# Side-chain replacements in a minibinder against a DUF2513 domain-containing protein

Target, a DUF2513 domain-containing protein: MAKTNIERFDEMSADILAHLYEAFPVHTGVSPRTAGLAEVEILDYDPVTGTSETAGERDPETDFFEATLAWLVQSGFVLRKDNGHFSCTYVLTSLGLQALKHVPKPSLGSETLGEKLSTATKSGAKEMAKEALNQALSIGMRVLTKSTEL

Starting minibinder: GPSEERKQQLKENIKEYREAHQDNYDFKKEQYELNPIKKTEEFAELLEELYELKEELDKIDPDNIDDFEETYEVVRKIMKDFLRVLLKLQSQ

Backbone model:
Amino acid sequence: MAKTNIERFDEMSADILAHLYEAFPVHTGVSPRTAGLAEVEILDYDPVTGTSETAGERDPETDFFEATLAWLVQSGFVLRKDNGHFSCTYVLTSLGLQALKHVPKPSLGSETLGEKLSTATKSGAKEMAKEALNQALSIGMRVLTKSTEL
Amino acid sequence: GPSEERKQQLKENIKEYREAHQDNYDFKKEQYELNPIKKTEEFAELLEELYELKEELDKIDPDNIDDFEETYEVVRKIMKDFLRVLLKLQSQ
Repeated sequence: MAKTNIERFDEMSADILAHLYEAFPVHTGVSPRTAGLAEVEILDYDPVTGTSETAGERDPETDFFEATLAWLVQSGFVLRKDNGHFSCTYVLTSLGLQALKHVPKPSLGSETLGEKLSTATKSGAKEMAKEALNQALSIGMRVLTKSTEL
Repeated sequence: GPSEERKQQLKENIKEYREAHQDNYDFKKEQYELNPIKKTEEFAELLEELYELKEELDKIDPDNIDDFEETYEVVRKIMKDFLRVLLKLQSQ
């Protein structure tokens, strides 16, 4: 059975947020390899036109990864910073950090959602990563709703 | 031979590339220095490569290009290697 778009989003978002949680507060790179996808290779560059030539076909999952990352930025979980030309870096926003610092069962321990994401993504425990991600997204949306009340 | 438009475009682009090399080096060095997870041999080697490419590009005077084709090929190689290094660092 093919994965749904929500399932693909959940897996990629979990990888992205775990990566950024581990690096916080340092701005860091995010690429398709963050979600276990192949990266294109630079074959050539034309310094007059400013265009590059890359090897092979672009993985369709790469376009979906970029859409996922863009949504996390647009929705307020992630901040993007351009590094001049040619690259950019990312960091969790206050909303993203607040969501990932949440402890889902404080009577049982102090493990945050961010720590659960980091552990689950490293171990390939996709269902655990999805659960932690969905809780983090729910918390972030609730925080966002509260902050816009006037 | 190359048109005056291509010569002028390369000149302007080399100036932009020098800025981009400096900016990206500074950003990646900061990641390395401030983030313990990034203090690996691989990151350090890529950062050194980035620095070396910046130094090679800085040797090119965009206002005094003697041979367009030679300069074009040197900058082409530098930028190709720069993008390859940046892609590897972006995955760190």

Every structure and outcome here is a computed prediction, with no lab measurement behind it.

## 1. F68→R and R84→P

The calculation strongly disfavors F68→R with R84→P, both in the binder's third helix. F68 only grazes the target's V48, while R84 lies against the target's I42 and hydrogen-bonds to its backbone. The new design has no reliable pose, so its contacts cannot be read. Proline cannot make arginine's bond and tends to break helices, which makes it a plausible culprit. The starting design remains the parent sequence.

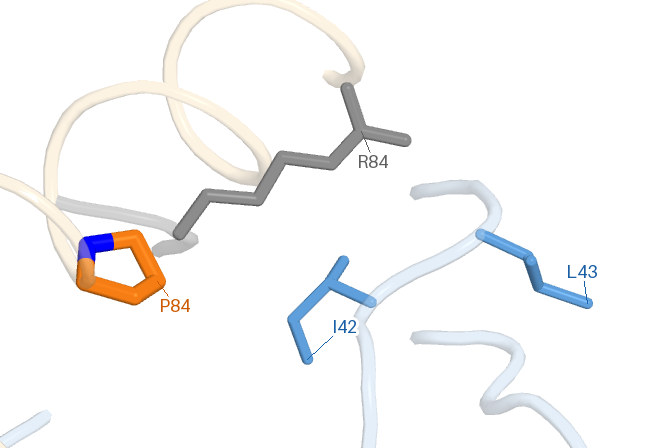
R84→P laid onto the earlier pose near I42 and L43, with the old side chain gray, the new one orange and target residues blue. Only one of the repeated predictions is pictured each time, with dashes for its possible hydrogen bonds; a bond that most other predictions lack is treated as absent in the text.

## 2. E16→M and L87→Q

With E16→M and L87→Q, the design ranks higher. In the first helix, M16 keeps glutamate's contact with the target's H85 and also reaches F86, an aromatic ring well suited to a flexible, nonpolar neighbor. In the third helix, L87 rested on the target's I42, whereas Q87 meets E39 and hydrogen-bonds to the V40 backbone. Either gain could matter, and both replacements enter the parent sequence.

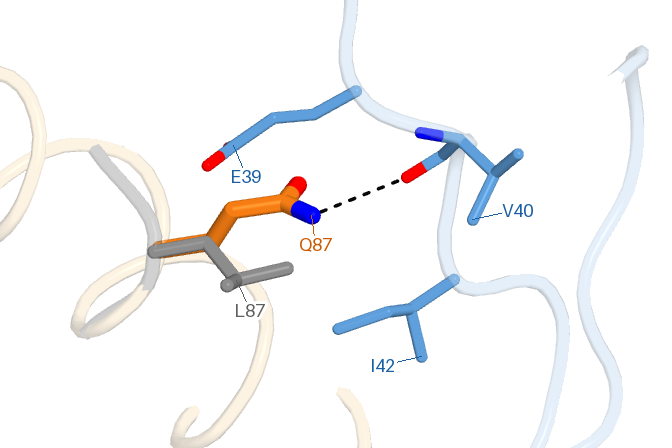
L87→Q beside the target's E39, V40 and I42.

## 3. Y17→F and L34→N

Two first-helix replacements, Y17→F and L34→N, are expected to hurt. F17 still sits against the target's Y45, P47 and F86, but without the hydroxyl it loses hydrogen bonds to Y45 and the P47 backbone. Position 34 only brushes the target's V26 either way, though asparagine suits a helix less well than leucine. This pair cannot separate those possible costs, and neither replacement is kept.

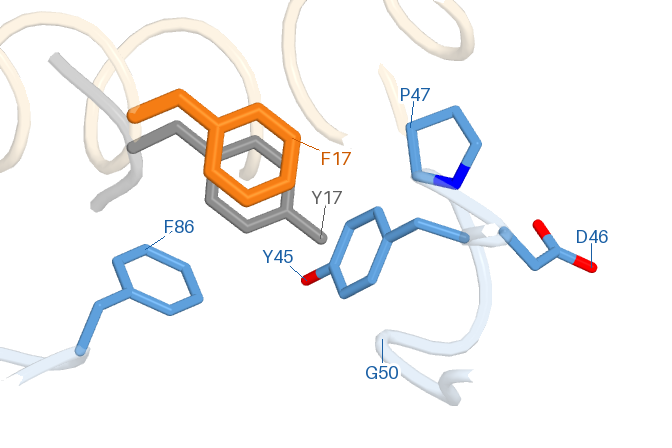
Y17→F among the target's Y45, P47 and F86.

## 4. I37→G and Q90→T

The ranking is essentially unchanged by I37→G and Q90→T. The binder's loop residue I37 hardly reaches the target's E22, and glycine makes no lasting contact. Near the end of the third helix, T90 gives up glutamine's hydrogen bond to the target's C88 backbone and leans on G29 instead. These outlying contacts appear negotiable, and the parent sequence stands.

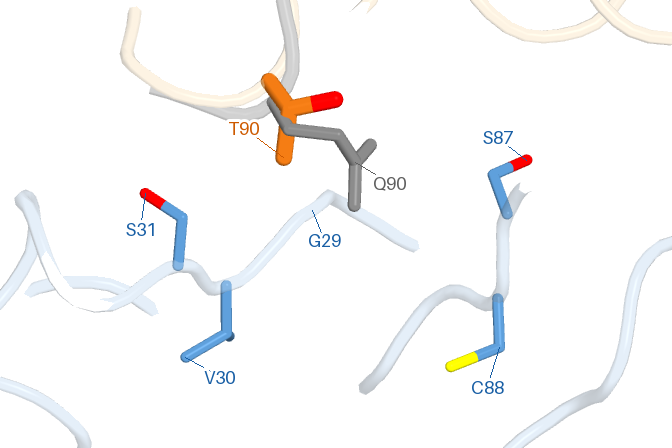
Q90→T near the target's G29 and C88.

## 5. R6→A and F82→K

Pairing R6→A with F82→K ranks far lower and is dropped. Early in the first helix, alanine retains little of R6's contact with the target's V48. In the third helix, F82 lay against the target's F86, but lysine finds no stable partner, and the binder's M16 loses F86 too. Putting a charge into this nonpolar cluster probably costs a good deal, though the shortened side chain at 6 may share the blame.

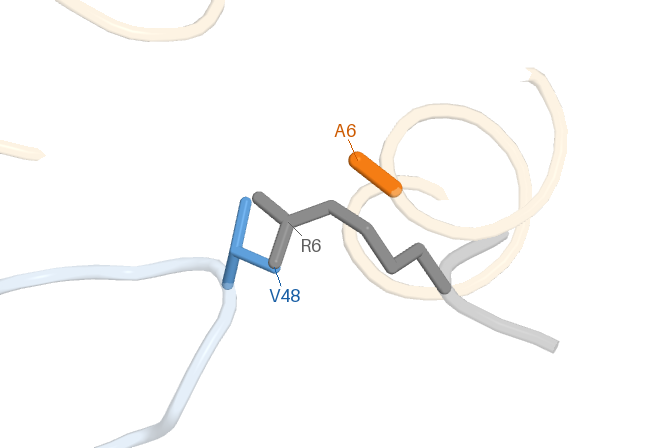
R6→A next to the target's V48.

## 6. N24→Y and Y72→F

N24→Y together with Y72→F is disfavored. The first helix's N24 hydrogen-bonded to the target's S87 and H85 backbone, while tyrosine simply rests on F86. In the third helix, F72 still covers the target's D46, P47 and V48 but cannot hydrogen-bond to D46.

Elsewhere, the binder's M16 loses H85 and F86, and Y17 loses F86. New contacts from its I37 and Q90 apparently do not compensate, and the parent sequence stays.

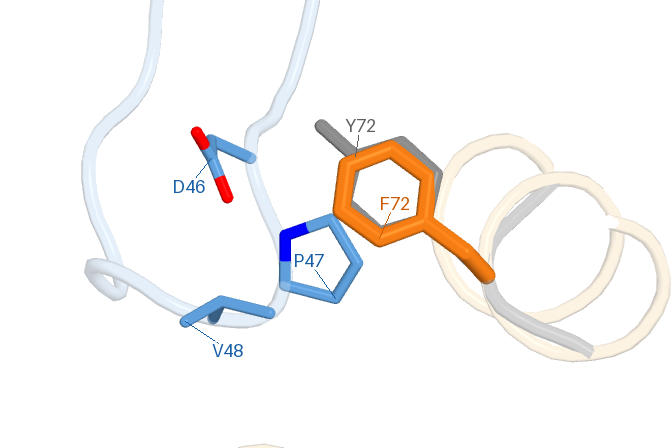
Y72→F by the target's D46, P47 and V48, with the old binder laid onto the new pose.

## 7. F27→A and K80→R

The calculation favors F27→A with K80→R. In the first helix, alanine lets go of the target's K81 but still touches N83, and the binder's nearby Q31 gains contact with V26. In the third helix, R80 lies along the target's L43 and D44 just as lysine did, keeping a positive charge near the aspartate. Removing a bulky ring may let the helix settle, but the contacts offer no clear explanation. Both replacements join the parent sequence.

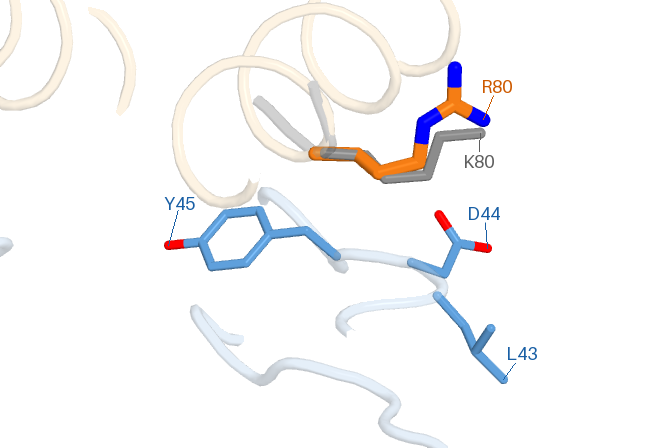
K80→R alongside the target's L43 and D44.

## 8. R76→W and Q87→Y

The design carrying R76→W and Q87→Y, both in the third helix, ranks lower. Tryptophan stays against the target's D44 and P47, but a hydrogen bond replaces the salt bridge to D44. Y87 keeps the contact with I42 that Q87 makes in this parent sequence, while losing E39 and the V40 backbone bond. The binder's Y72 also stops packing against D46. Large rings may fit this polar stretch poorly, and neither is retained.

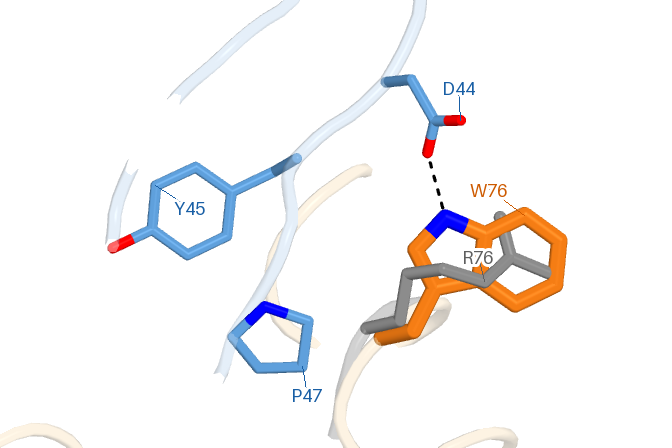
R76→W facing the target's D44 and P47.

## 9. Y72→W and Q87→N

Y72→W plus Q87→N makes little difference to the ranking. Tryptophan covers less of the target's loop, packing only on P47, yet it still hydrogen-bonds to D46. The shorter N87 loses the V40 backbone bond and scarcely reaches the target's E39 and I42. That bond therefore looks dispensable, while an aromatic donor seems adequate at 72. The parent sequence is unchanged.

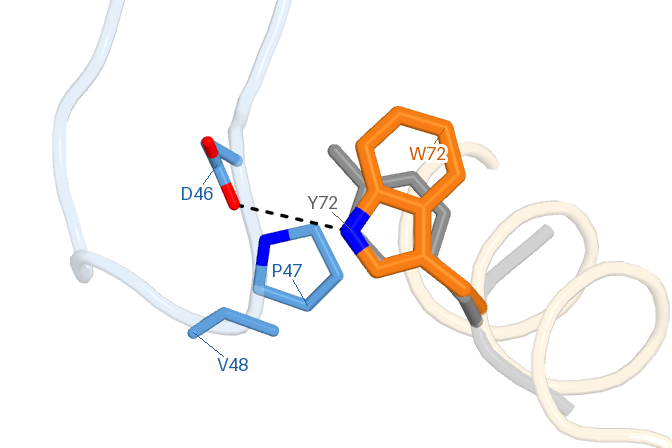
Y72→W against the target's D46, P47 and V48.

## 10. Y17→N and R84→M

Combining Y17→N and R84→M is expected to hurt badly. Asparagine touches only the target's F86, giving up both packing and hydrogen bonds at Y45 and P47. M84 stays on the target's I42 but cannot bond to its backbone. The binder's L10 loses V48 and M16 loses F86, although N13, H21 and M79 pick up contacts. Losing a central ring is a likely cause, possibly compounded at 84, and the design is set aside.

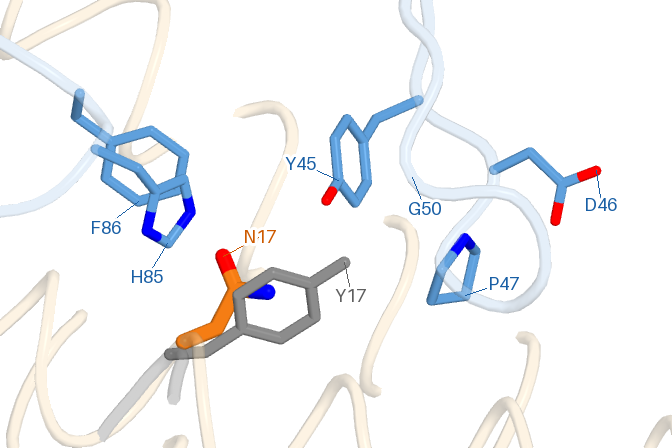
Y17→N near the target's Y45, P47 and F86.

## 11. A20→F and Y72→R

A20→F with Y72→R falls far below the parent sequence, which stays. The first helix's small A20 sits directly against the target's F86, whereas phenylalanine merely skims H85. The binder's M16 and Y17 lose F86 as well, suggesting that the added bulk displaces this ring, even as E19 and D23 gain hydrogen bonds to H85. R72 keeps the target's P47 and V48 but, despite its complementary charge, loses D46.

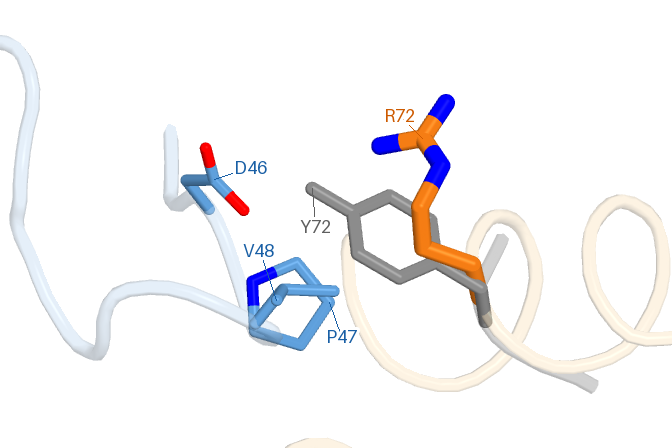
Y72→R beside the target's D46, P47 and V48.

## 12. L34→F and R76→E

The calculation is indifferent to L34→F and R76→E, so neither is adopted. L34 now rests on the target's V26, which phenylalanine only grazes. E76 still lies against the target's D44 and P47, but puts a like charge where the salt bridge was. Tolerance of this reversal suggests that the bridge contributes little, and that its loss alone does not explain design 8.

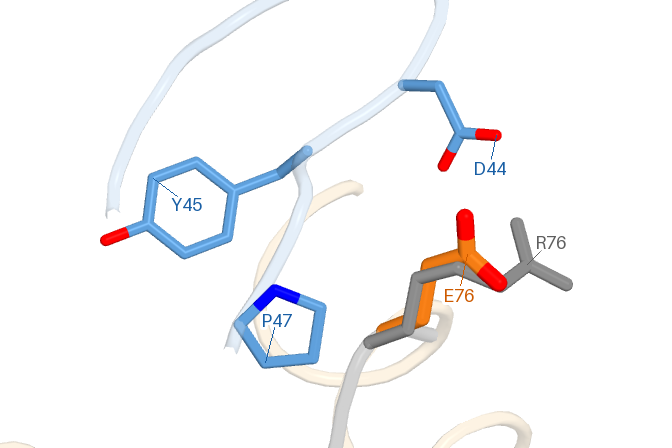
R76→E close to the target's D44 and P47.

## 13. N13→W and L34→M

A much lower ranking follows N13→W and L34→M, and both are discarded. M34 preserves the contact with the target's V26. In the first helix, N13 hydrogen-bonded to the backbone of the target's P47 and V48, but tryptophan only presses on V48. The binder's Q9 loses V48, and L10 loses both loop residues. The likelier cause is thus W13, which seems to push away the loop that a small amide held.

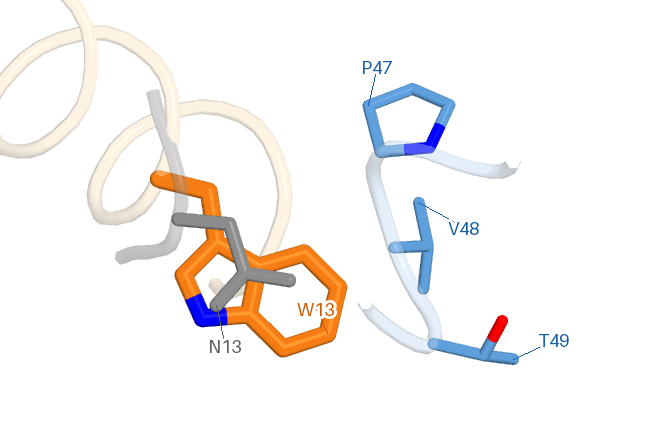
N13→W at the target's P47 and V48.

## 14. Y17→F and D23→E

Y17→F, this time with D23→E, ranks about level with the parent sequence and is not carried forward. F17 again keeps its packing on the target's Y45, P47 and F86 while losing its hydrogen bonds. Farther along the first helix, the longer E23 bonds to the backbone of the target's G84, which aspartate barely reached. Either this offsets the missing hydroxyl, or the hydroxyl matters little and design 3 suffered mainly from L34→N.

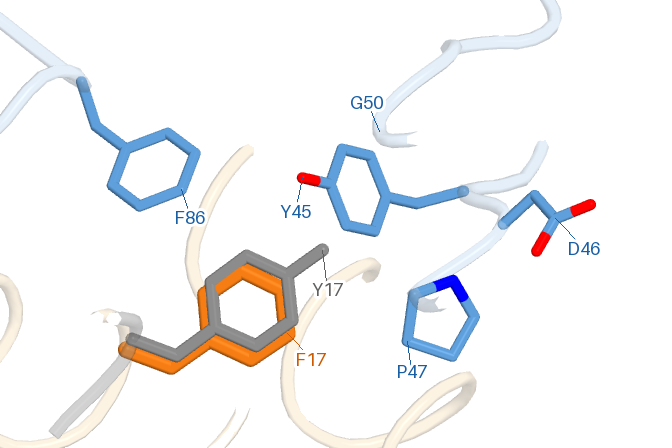
Y17→F surrounded by the target's Y45, P47 and F86.

## 15. R76→Y and R84→D

R76→Y and R84→D are disfavored as a pair and left out. Like tryptophan before it, Y76 keeps the target's D44 and P47 and exchanges the salt bridge for a hydrogen bond. The short D84 loses the bond to the target's I42 backbone and nearly all contact with that residue. Every design that replaces R84 ranks lower, which points to a role for arginine, although it is never changed alone.

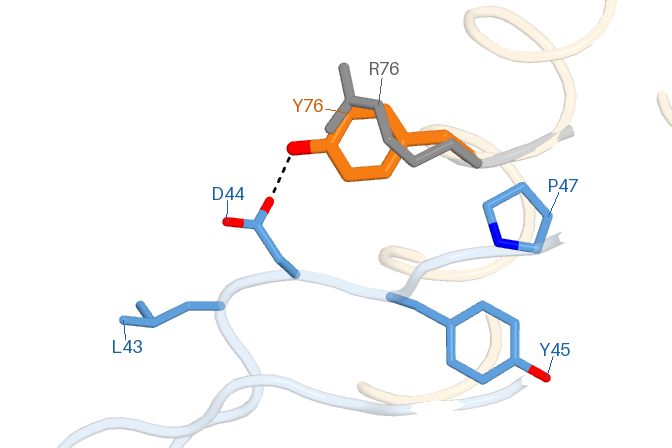
R76→Y next to the target's D44 and P47.

## What this target wants from a binder

The best design is design 7, carrying E16→M, F27→A, K80→R and L87→Q. It ranks far above the start, and its interface is predicted with confidence.

Final sequence: GPSEERKQQLKENIKMYREAHQDNYDAKKEQYELNPIKKTEEFAELLEELYELKEELDKIDPDNIDDFEETYEVVRKIMRDFLRVLQKLQSQ

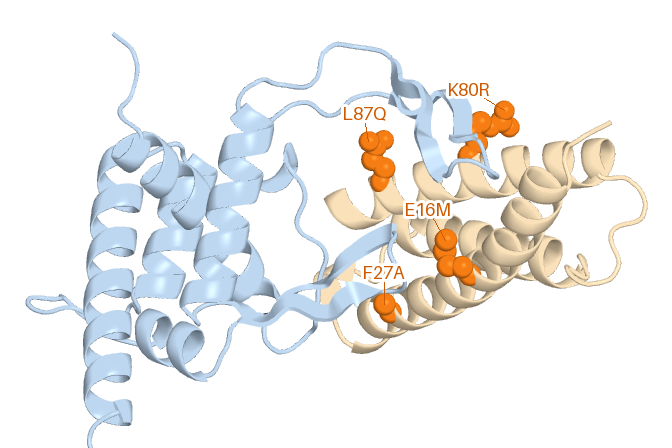
The final complex, with the target pale blue, the binder pale orange and side chains that differ from the start as orange spheres.

The predictions favor a nonpolar cradle for the target's F86, built from the binder's M16, Y17, A20, M79, F82, L83 and L86. They point to a small side chain at 20, an uncharged, hydrophobic one at 82 and an aromatic ring at 17, whose hydroxyl may be optional.

Around the target's D46, P47 and V48, they favor a compact amide at binder position 13, flanked by R6, Q9 and L10, and an aromatic hydrogen-bond donor at 72. Along the target's strand, the preferred design places arginines at 80 and 84, the latter bonding to the I42 backbone. It also has a polar N24 by the target's S87, alanine at 27 and glutamine at 87, where asparagine is tolerated. Positions 37 and 90, and the charge at 76, seem more forgiving.

The calculations argue against bulk at 13 or 20, lysine at 82, a short side chain at 17 and proline in the third helix, and more tentatively against rings at 24, 76 and 87. Because all replacements come in pairs, these preferences for single positions remain inferences.